# Single edits to a minibinder against a DUF669 domain-containing protein

Target sequence: MSQWSEYLSQFQKGYQEAEFDVYDDLPDGQYVMNVEAVRFKTSKTNRPMLEWELAVTEGPFKGRKEWKYHLLDDPDRIGWMKQDLFRAGLQLEDITKLESELPNLLDRKLQIKIQTKSGDNNVFRNLYFQKQLKPQSAETASPVKSDQKVPPWAENQSFPF

Starting binder sequence: RRVARDMDELLSPENPAYRRASARYRDFLAARGQAGRREAILADLTNEDLDVLMALINNAPGIDDESYDFVRDERRRR

Here is the predicted structure of the unmutated complex.
Amino acid sequence: MSQWSEYLSQFQKGYQEAEFDVYDDLPDGQYVMNVEAVRFKTSKTNRPMLEWELAVTEGPFKGRKEWKYHLLDDPDRIGWMKQDLFRAGLQLEDITKLESELPNLLDRKLQIKIQTKSGDNNVFRNLYFQKQLKPQSAETASPVKSDQKVPPWAENQSFPF
Amino acid sequence: RRVARDMDELLSPENPAYRRASARYRDFLAARGQAGRREAILADLTNEDLDVLMALINNAPGIDDESYDFVRDERRRR
Repeated sequence: MSQWSEYLSQFQKGYQEAEFDVYDDLPDGQYVMNVEAVRFKTSKTNRPMLEWELAVTEGPFKGRKEWKYHLLDDPDRIGWMKQDLFRAGLQLEDITKLESELPNLLDRKLQIKIQTKSGDNNVFRNLYFQKQLKPQSAETASPVKSDQKVPPWAENQSFPF
Repeated sequence: RRVARDMDELLSPENPAYRRASARYRDFLAARGQAGRREAILADLTNEDLDVLMALINNAPGIDDESYDFVRDERRRR
């Protein structure tokens, strides 16, 4: 045991009783977040999902991250993803091209609303995509999306829905 | 006919279905593994209430597919 470990041992009981700092969620409000990543994943229950990793770009919470998920196992969930994709600036007519379009979402700036709504004995915090922001002057967007093949894993997935 | 359900409209506090669904949310989650209790909780809810409840479960932190599926299956039976 190092001399530091021996010294600190006297504080271990009080240290354990002290709480870790609470990482409070971002407060309600409007944020400009950068799309850090968008990727397909499998949930803990082996369901297909889309994960967004978003980071605040400005203000006192710059660098704070939020994650947004879309389960892809139910038509209602797919429809909610379609709404969010549109708000992120992707008007996707053919869902089978979603994977080839994901790189085009990277580094987009999104206006995000975080809102807490109360019910009886419940508090619901929601992250709402609102729109893509283009802070620079209008310029040619990334190359028009090209036809890209669906990866083999997407073709072989069995989705019970 | 209804157009694609908008998440913002479903989860609006002005939506009566939001108020009814949110009032049942905690009890429904707490009844996990107790199908009879869950069925009793859902029995008083309308189809729109169930749609809102599914949206609430879908948006909750963490992924709770069991609870979502339970409500969806009841909704589909109607």

The target was a DUF669 domain-containing protein from Thermoactinomycetaceae, or possibly one domain of it, and the binder was a 78-residue helical minibinder. The site on the target combined a helical face (Arg77, Trp80, Gln83 and Arg87), an acidic loop (Asp73 and Asp74) and strands bearing Arg47, Met49, Leu71, Lys117 and the stretch from Phe124 to Tyr128.

All structures and outcomes were computed predictions, and nothing was measured in a laboratory. Each variant carried one edit to the best design so far and was compared with that design.

## D65R

Binder Asp65, in helix 5, formed salt bridges with target Arg47 and Arg77 and a hydrogen bond with target Thr45, while lying near the like-charged target Asp73. For the binder carrying D65R, predicted association was strongly disfavored relative to the starting design, and the edit was dropped. The variant could not be placed reliably on the target. Repulsion from the two arginines probably outweighed any relief near the aspartate.

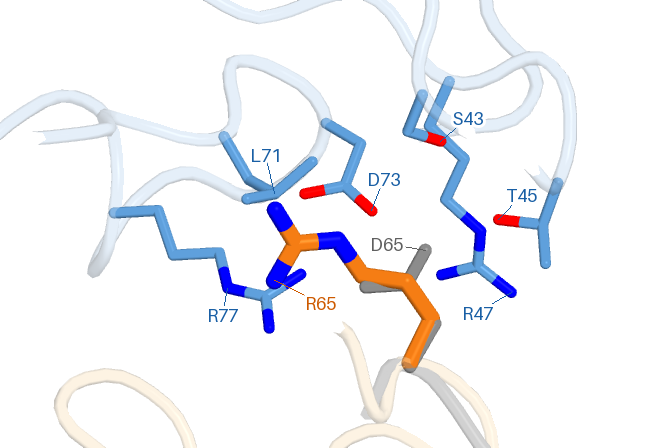
D65R laid onto the earlier design's pose, with the old side chain in gray, the new one in orange and target residues, including Thr45, Arg47 and Arg77, in blue. Only one of the repeated predictions is pictured each time, with dashes for its possible hydrogen bonds; only those that persist from model to model count as bonds in the text.

## M7I

Binder Met7, in helix 1, rested against target Trp80 and Tyr128, and its backbone hydrogen-bonded to target Gln83. When binding was modelled for M7I, the result was a loss, so methionine stayed. No dependable binding geometry emerged. Isoleucine is shorter and branches near the backbone, so it may fit these aromatic rings less well than flexible methionine.

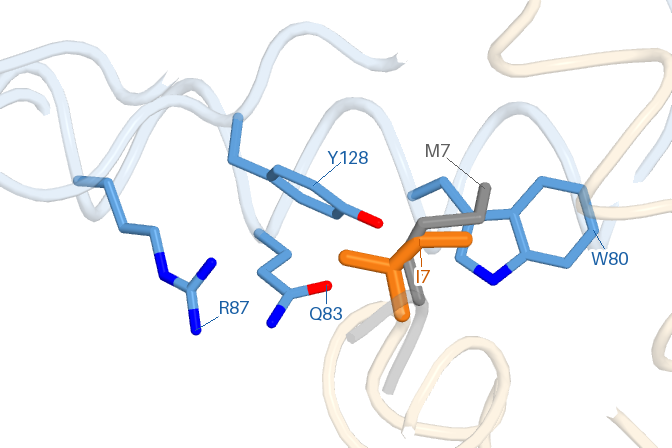
M7I with target Trp80, Gln83, Arg87 and Tyr128.

## P61V

Binder Pro61, in the loop before helix 5, had no persistent contact with the target. Against the best design so far, P61V was predicted to bind more strongly, and it was carried forward. Val61 lay against target Arg125 and Asn126 and made a backbone-to-backbone hydrogen bond with that arginine. Proline lacks an amide hydrogen, so replacing it plausibly let the loop pair with the target strand.

The binder also shifted. Its Tyr25 gained contacts with target Lys117 and Asn126, while its Asp6 lost a salt bridge with target Arg87, among other changes, so the benefit may not have been purely local.

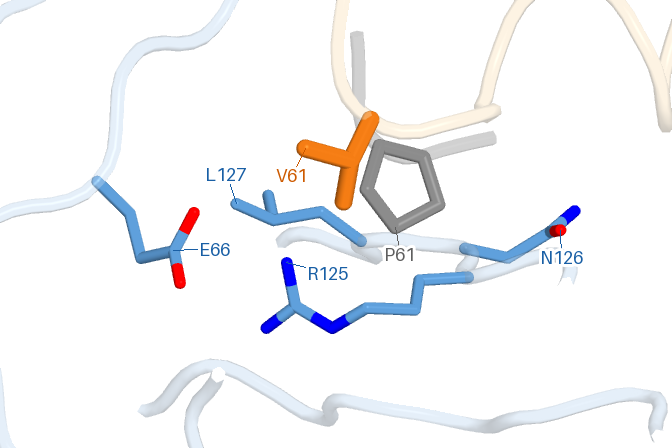
P61V, with the old binder laid onto the new pose, beside target Glu66, Arg125, Asn126 and Leu127.

## I63P

Binder Ile63, in the same loop, sat on a hydrophobic patch of target Met49, Tyr69 and Leu71. There was reason to expect weaker binding with I63P, and it was not kept. Pro63 reached only target Tyr69. Its compact ring and restricted backbone probably suited the patch less well than isoleucine did.

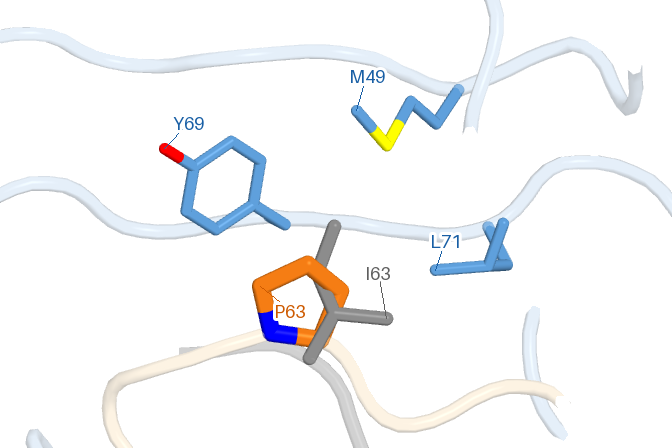
I63P with target Met49, Tyr69 and Leu71.

## L10V

Binder Leu10, in helix 1, leaned on target Trp80. L10V rendered the binder less potent in predicted binding, and leucine was retained. Val10 made no lasting target contact, although binder Asp6 regained its salt bridge with target Arg87. Valine, one carbon shorter, apparently could not reach the indole ring.

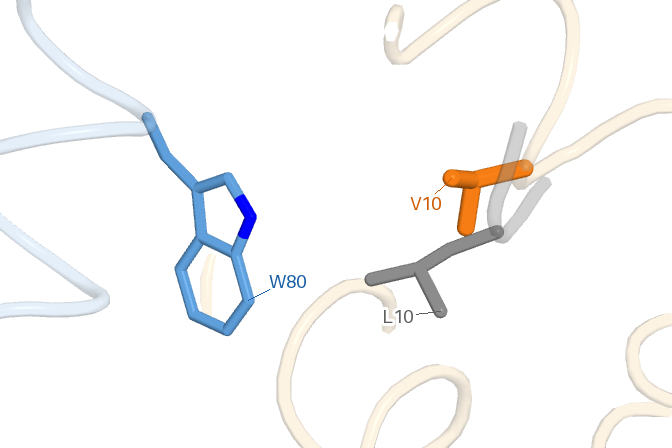
L10V with target Trp80.

## D69W

Binder Asp69, in helix 5, formed a salt bridge with target Arg47. With D69W, computed association was strongly disfavored, and the edit was discarded. The position of this variant on the target was uncertain. Losing the negative charge and adding a bulky ring at a polar spot may both have contributed.

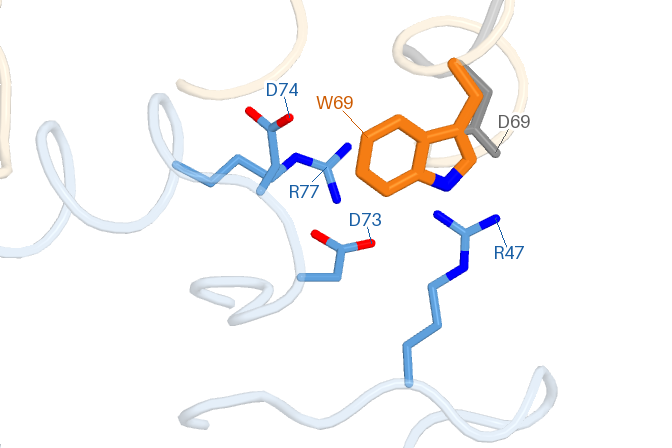
D69W laid onto the earlier design's pose, with target Arg47, Asp73, Asp74 and Arg77.

## D69E

D69E lengthened binder Asp69, the partner of target Arg47, by one methylene group. The modelled result was a loss of binding strength, so aspartate stayed. Glu69 preserved the salt bridge, and binder Arg72 gained one with target Asp74. However, the longer side chain brought its charge close to target Asp73, and that repulsion may explain the loss.

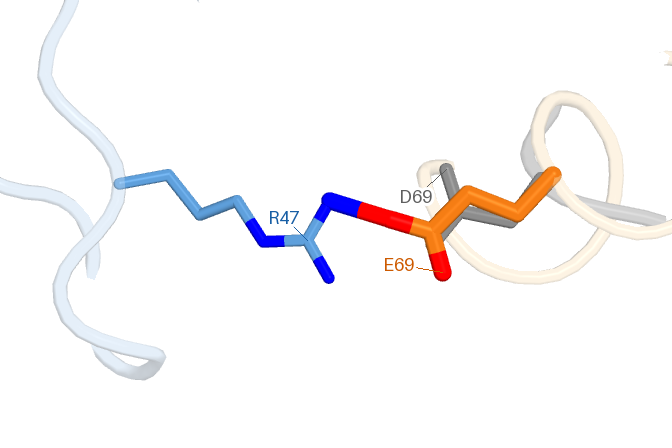
D69E with target Arg47.

## V61T

Binder Val61 paired with the backbone of target Arg125 and touched both that residue and target Asn126. Compared with the best design so far, V61T was predicted to be weaker and was set aside. Thr61 kept these contacts, but among other rearrangements, hydrogen bonds were lost from binder Tyr25 to target Asn126 and from binder Asn58 to target Lys68. Since threonine resembles valine in shape, the position seemed to prefer a fully nonpolar side chain.

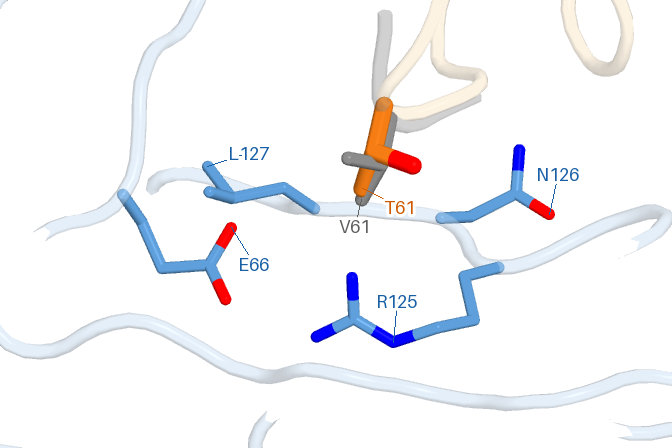
V61T with target Glu66, Arg125, Asn126 and Leu127.

## D69S

D69S put a small, neutral side chain where binder Asp69 paired with target Arg47. The edit was expected to weaken binding and was not adopted. Ser69 had no stable target contact, and binder Asp65 moved its packing from target Arg47 to target Leu71. Together, the tryptophan, glutamate and serine variants suggested that both the charge and the short reach of aspartate mattered.

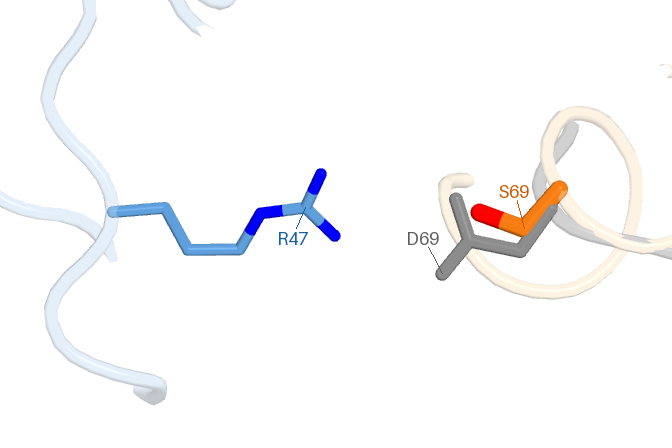
D69S with target Arg47.

## N59Q

Binder Asn59, in helix 4, hydrogen-bonded to target Lys68, paired with the backbone of target Leu127 and touched target Tyr128. N59Q lowered the binder's predicted potency, and asparagine was kept. Gln59 retained the latter two interactions, added another hydrogen bond to the same backbone and reached target Asn126, but lost the lysine. That bond may have been worth more than the new contacts.

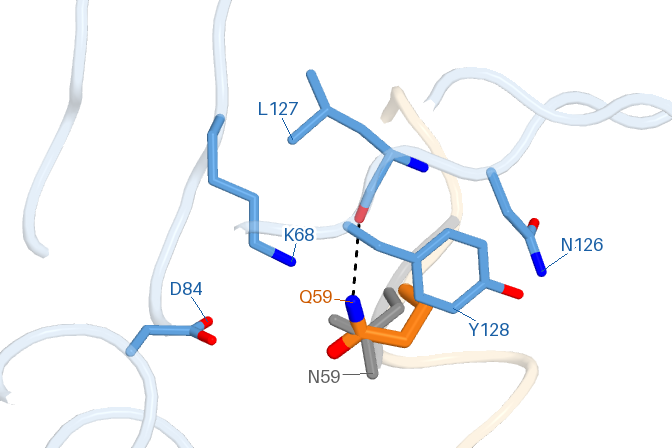
N59Q with target Lys68, Asn126, Leu127 and Tyr128.

## R26A

Binder Arg26, in helix 2, lay against target Gly119 and Phe124. For the binder carrying R26A, predicted association was strongly favored over the best design so far, and the edit was carried forward alongside P61V. Ala26 contacted target Ser118 and Phe124, and binder Ala30, one turn along the helix, now met the same phenylalanine. Removing a long, charged side chain probably let helix 2 settle more closely against the ring.

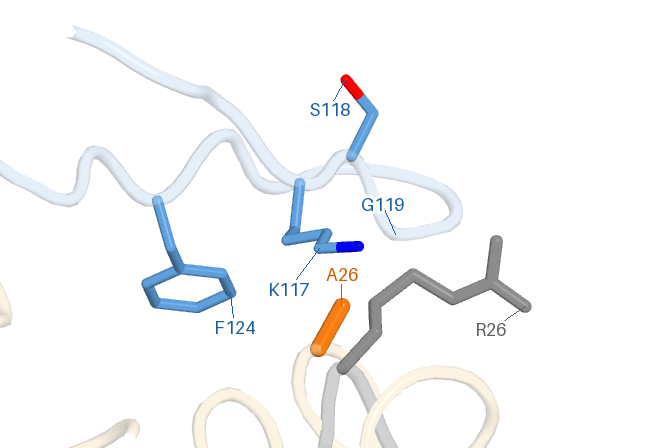
R26A with target Lys117, Ser118, Gly119 and Phe124.

## I63P revisited

In the updated design, binder Ile63 still covered target Met49, Tyr69 and Leu71. Binding was modelled again for I63P, and the result was a large loss, so isoleucine remained. This time Pro63 touched the whole patch as well as target Ser43, while binder Asp8 lost a hydrogen bond to target Gln83. The local contacts did not explain the loss, but an unfavorable constraint on the loop would fit both proline variants.

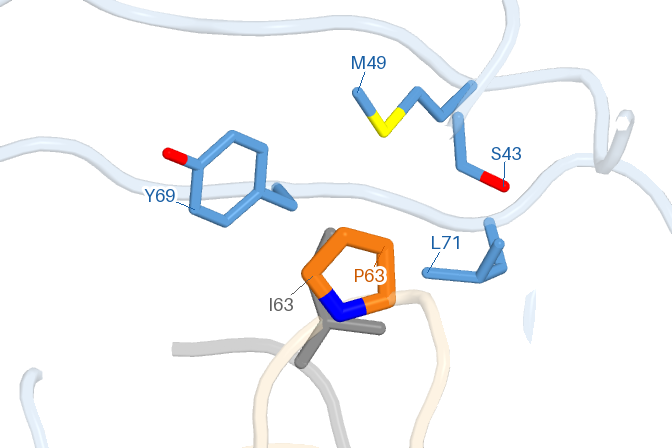
I63P with target Ser43, Met49, Tyr69 and Leu71.

## F28L

Binder Phe28, in helix 2, made no sustained contact with the target. Against the best design so far, F28L was computed to bind far more weakly and was dropped. Leu28 did not engage the target either, but target Lys117 exchanged binder Tyr25 for binder Tyr18 and Ser22, and binder Asp6 and Asp8 lost their hydrogen bonds to target Gln83. The phenylalanine may have supported the binder's own fold, holding the contacting helices in place.

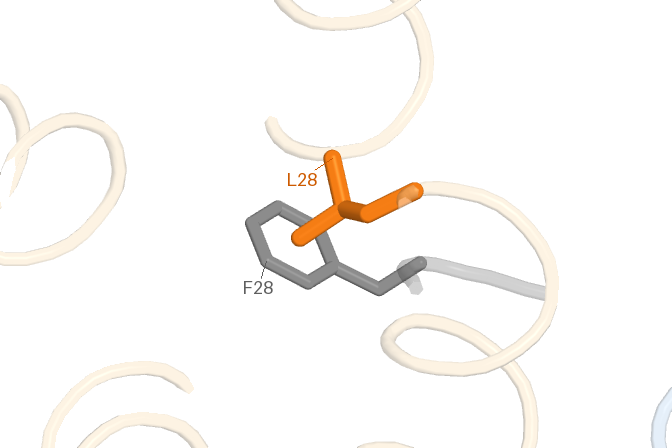
F28L, with no target residue close enough to be drawn.

## E14A

Binder Glu14, in the loop after helix 1, had no regular partner on the target. There was reason to expect that E14A made binding neither stronger nor weaker, and it was not carried forward. Ala14 also stayed clear of the target, suggesting that this side chain contributed little to the interface.

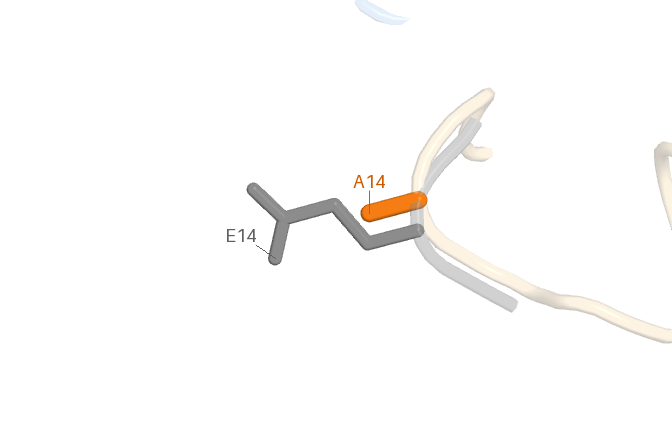
E14A, with no target residue near enough to be shown.

## Y68N

Binder Tyr68, in helix 5, nestled against target Asp74, Arg77 and Trp80 and hydrogen-bonded to the aspartate. Y68N rendered the binder much less potent in predicted binding and was rejected. Asn68 contacted target Leu71 and Arg77 but no longer reached target Asp74 or Trp80, and binder Asp65 lost its salt bridge with target Arg47. A small amide probably could not replace both the broad ring and the distant hydroxyl of tyrosine.

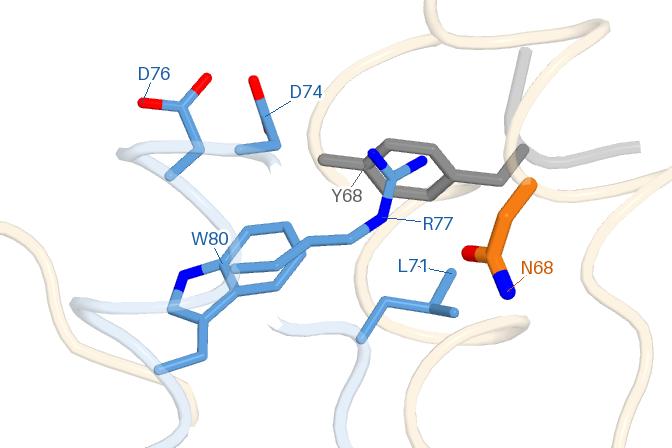
Y68N with target Leu71, Asp74, Arg77 and Trp80.

## A60S

Binder Ala60, in the loop after helix 4, only grazed target Arg125 and Asn126. With A60S, predicted association was on par with the best design so far, which stayed unchanged. Ser60 was just as marginal, and binder Asp6 lost its hydrogen bond to target Gln83 without evident cost. The added hydroxyl apparently found no useful partner.

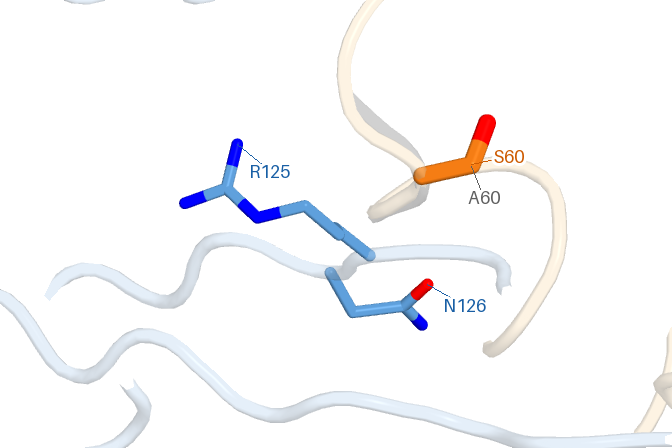
A60S with target Arg125 and Asn126.

## A4S

Binder Ala4, in the N-terminal loop, brushed target Pro75, Asp76 and Gly79. Modelled binding for A4S showed parity with the best design so far, and alanine was retained. Ser4 hydrogen-bonded to the backbone of target Pro75 and Asp76. At the rim of an interface, such bonds may do little more than replace those made with water.

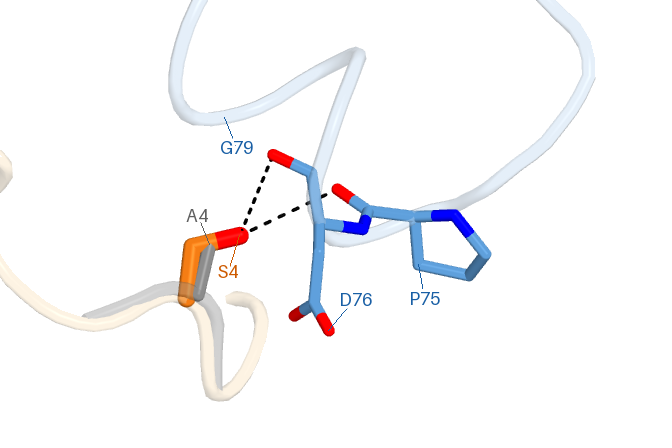
A4S with target Pro75, Asp76 and Gly79.

## R5F

Binder Arg5, also in the N-terminal loop, hydrogen-bonded through its backbone to target Trp80. R5F and the best design so far were equivalent in predicted binding, so the edit was not taken up. Phe5 made only glancing contact with target Trp80 and Gln83, while binder Ser22 gained a hydrogen bond to target Lys117. Neither side chain at position 5 seemed to contribute much.

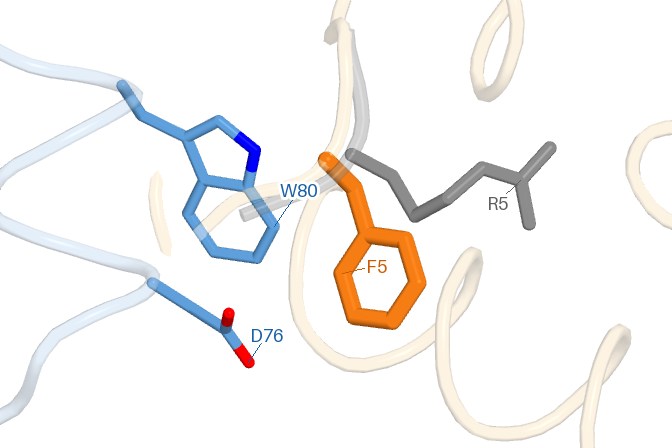
R5F with target Asp76 and Trp80.

## N58K

Binder Asn58, in helix 4, was tucked against target Arg77 and Trp80, with a hydrogen bond from its backbone to target Lys68. N58K was expected to make binding far weaker and was discarded. No reliable arrangement of the complex was obtained. A long, positive side chain would plausibly be both crowded and repelled beside the target's arginine and lysine.

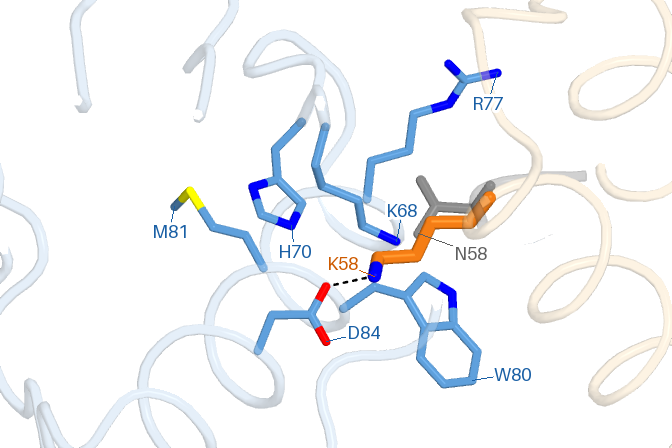
N58K with target residues including Lys68, Arg77, Trp80 and Asp84.

## The resulting design

The best design overall carried P61V and R26A. It was predicted to bind far better than the starting design, and its interface was modelled with confidence.

Final binder sequence: RRVARDMDELLSPENPAYRRASARYADFLAARGQAGRREAILADLTNEDLDVLMALINNAVGIDDESYDFVRDERRRR

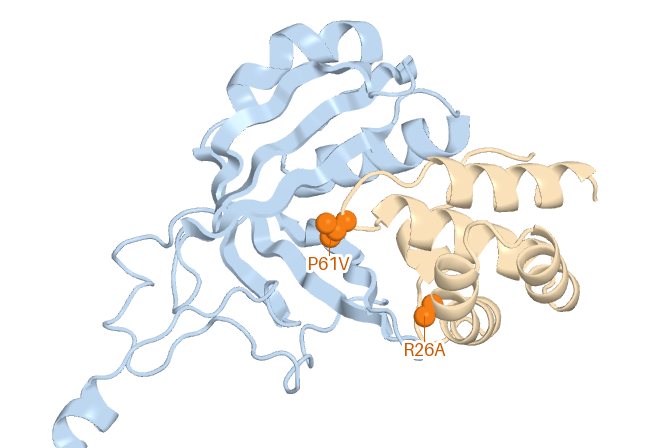
The whole final complex, with the target in pale blue, the binder in pale orange and the side chains changed by P61V and R26A as orange spheres.

## What this target wants from a binder

The predictions favored a binder that surrounded target Trp80, here with binder Met7, Leu10, Ala55, Asn58 and Tyr68. This meant hydrophobic side chains with enough reach at positions 7 and 10, a compact neutral one at 58 and a hydroxyl-bearing aromatic at 68. Toward target Arg47 and Arg77, they favored aspartates at binder positions 65 and 69.

Along the target's strands, they favored binder Asn59 for its hydrogen bonds, nonpolar Val61 with a backbone free to pair, and Ile63 on the hydrophobic patch. A small residue at binder position 26 suited target Phe124, and binder Phe28 was worth keeping despite its lack of direct contact.

The predictions disfavored positive charge at binder positions 26, 58 and 65, proline at 61 or 63, and even modest lengthening at 59 or 69. The peripheral binder positions 4, 5, 14 and 60 tolerated the one edit tried at each, but offered no predicted gain.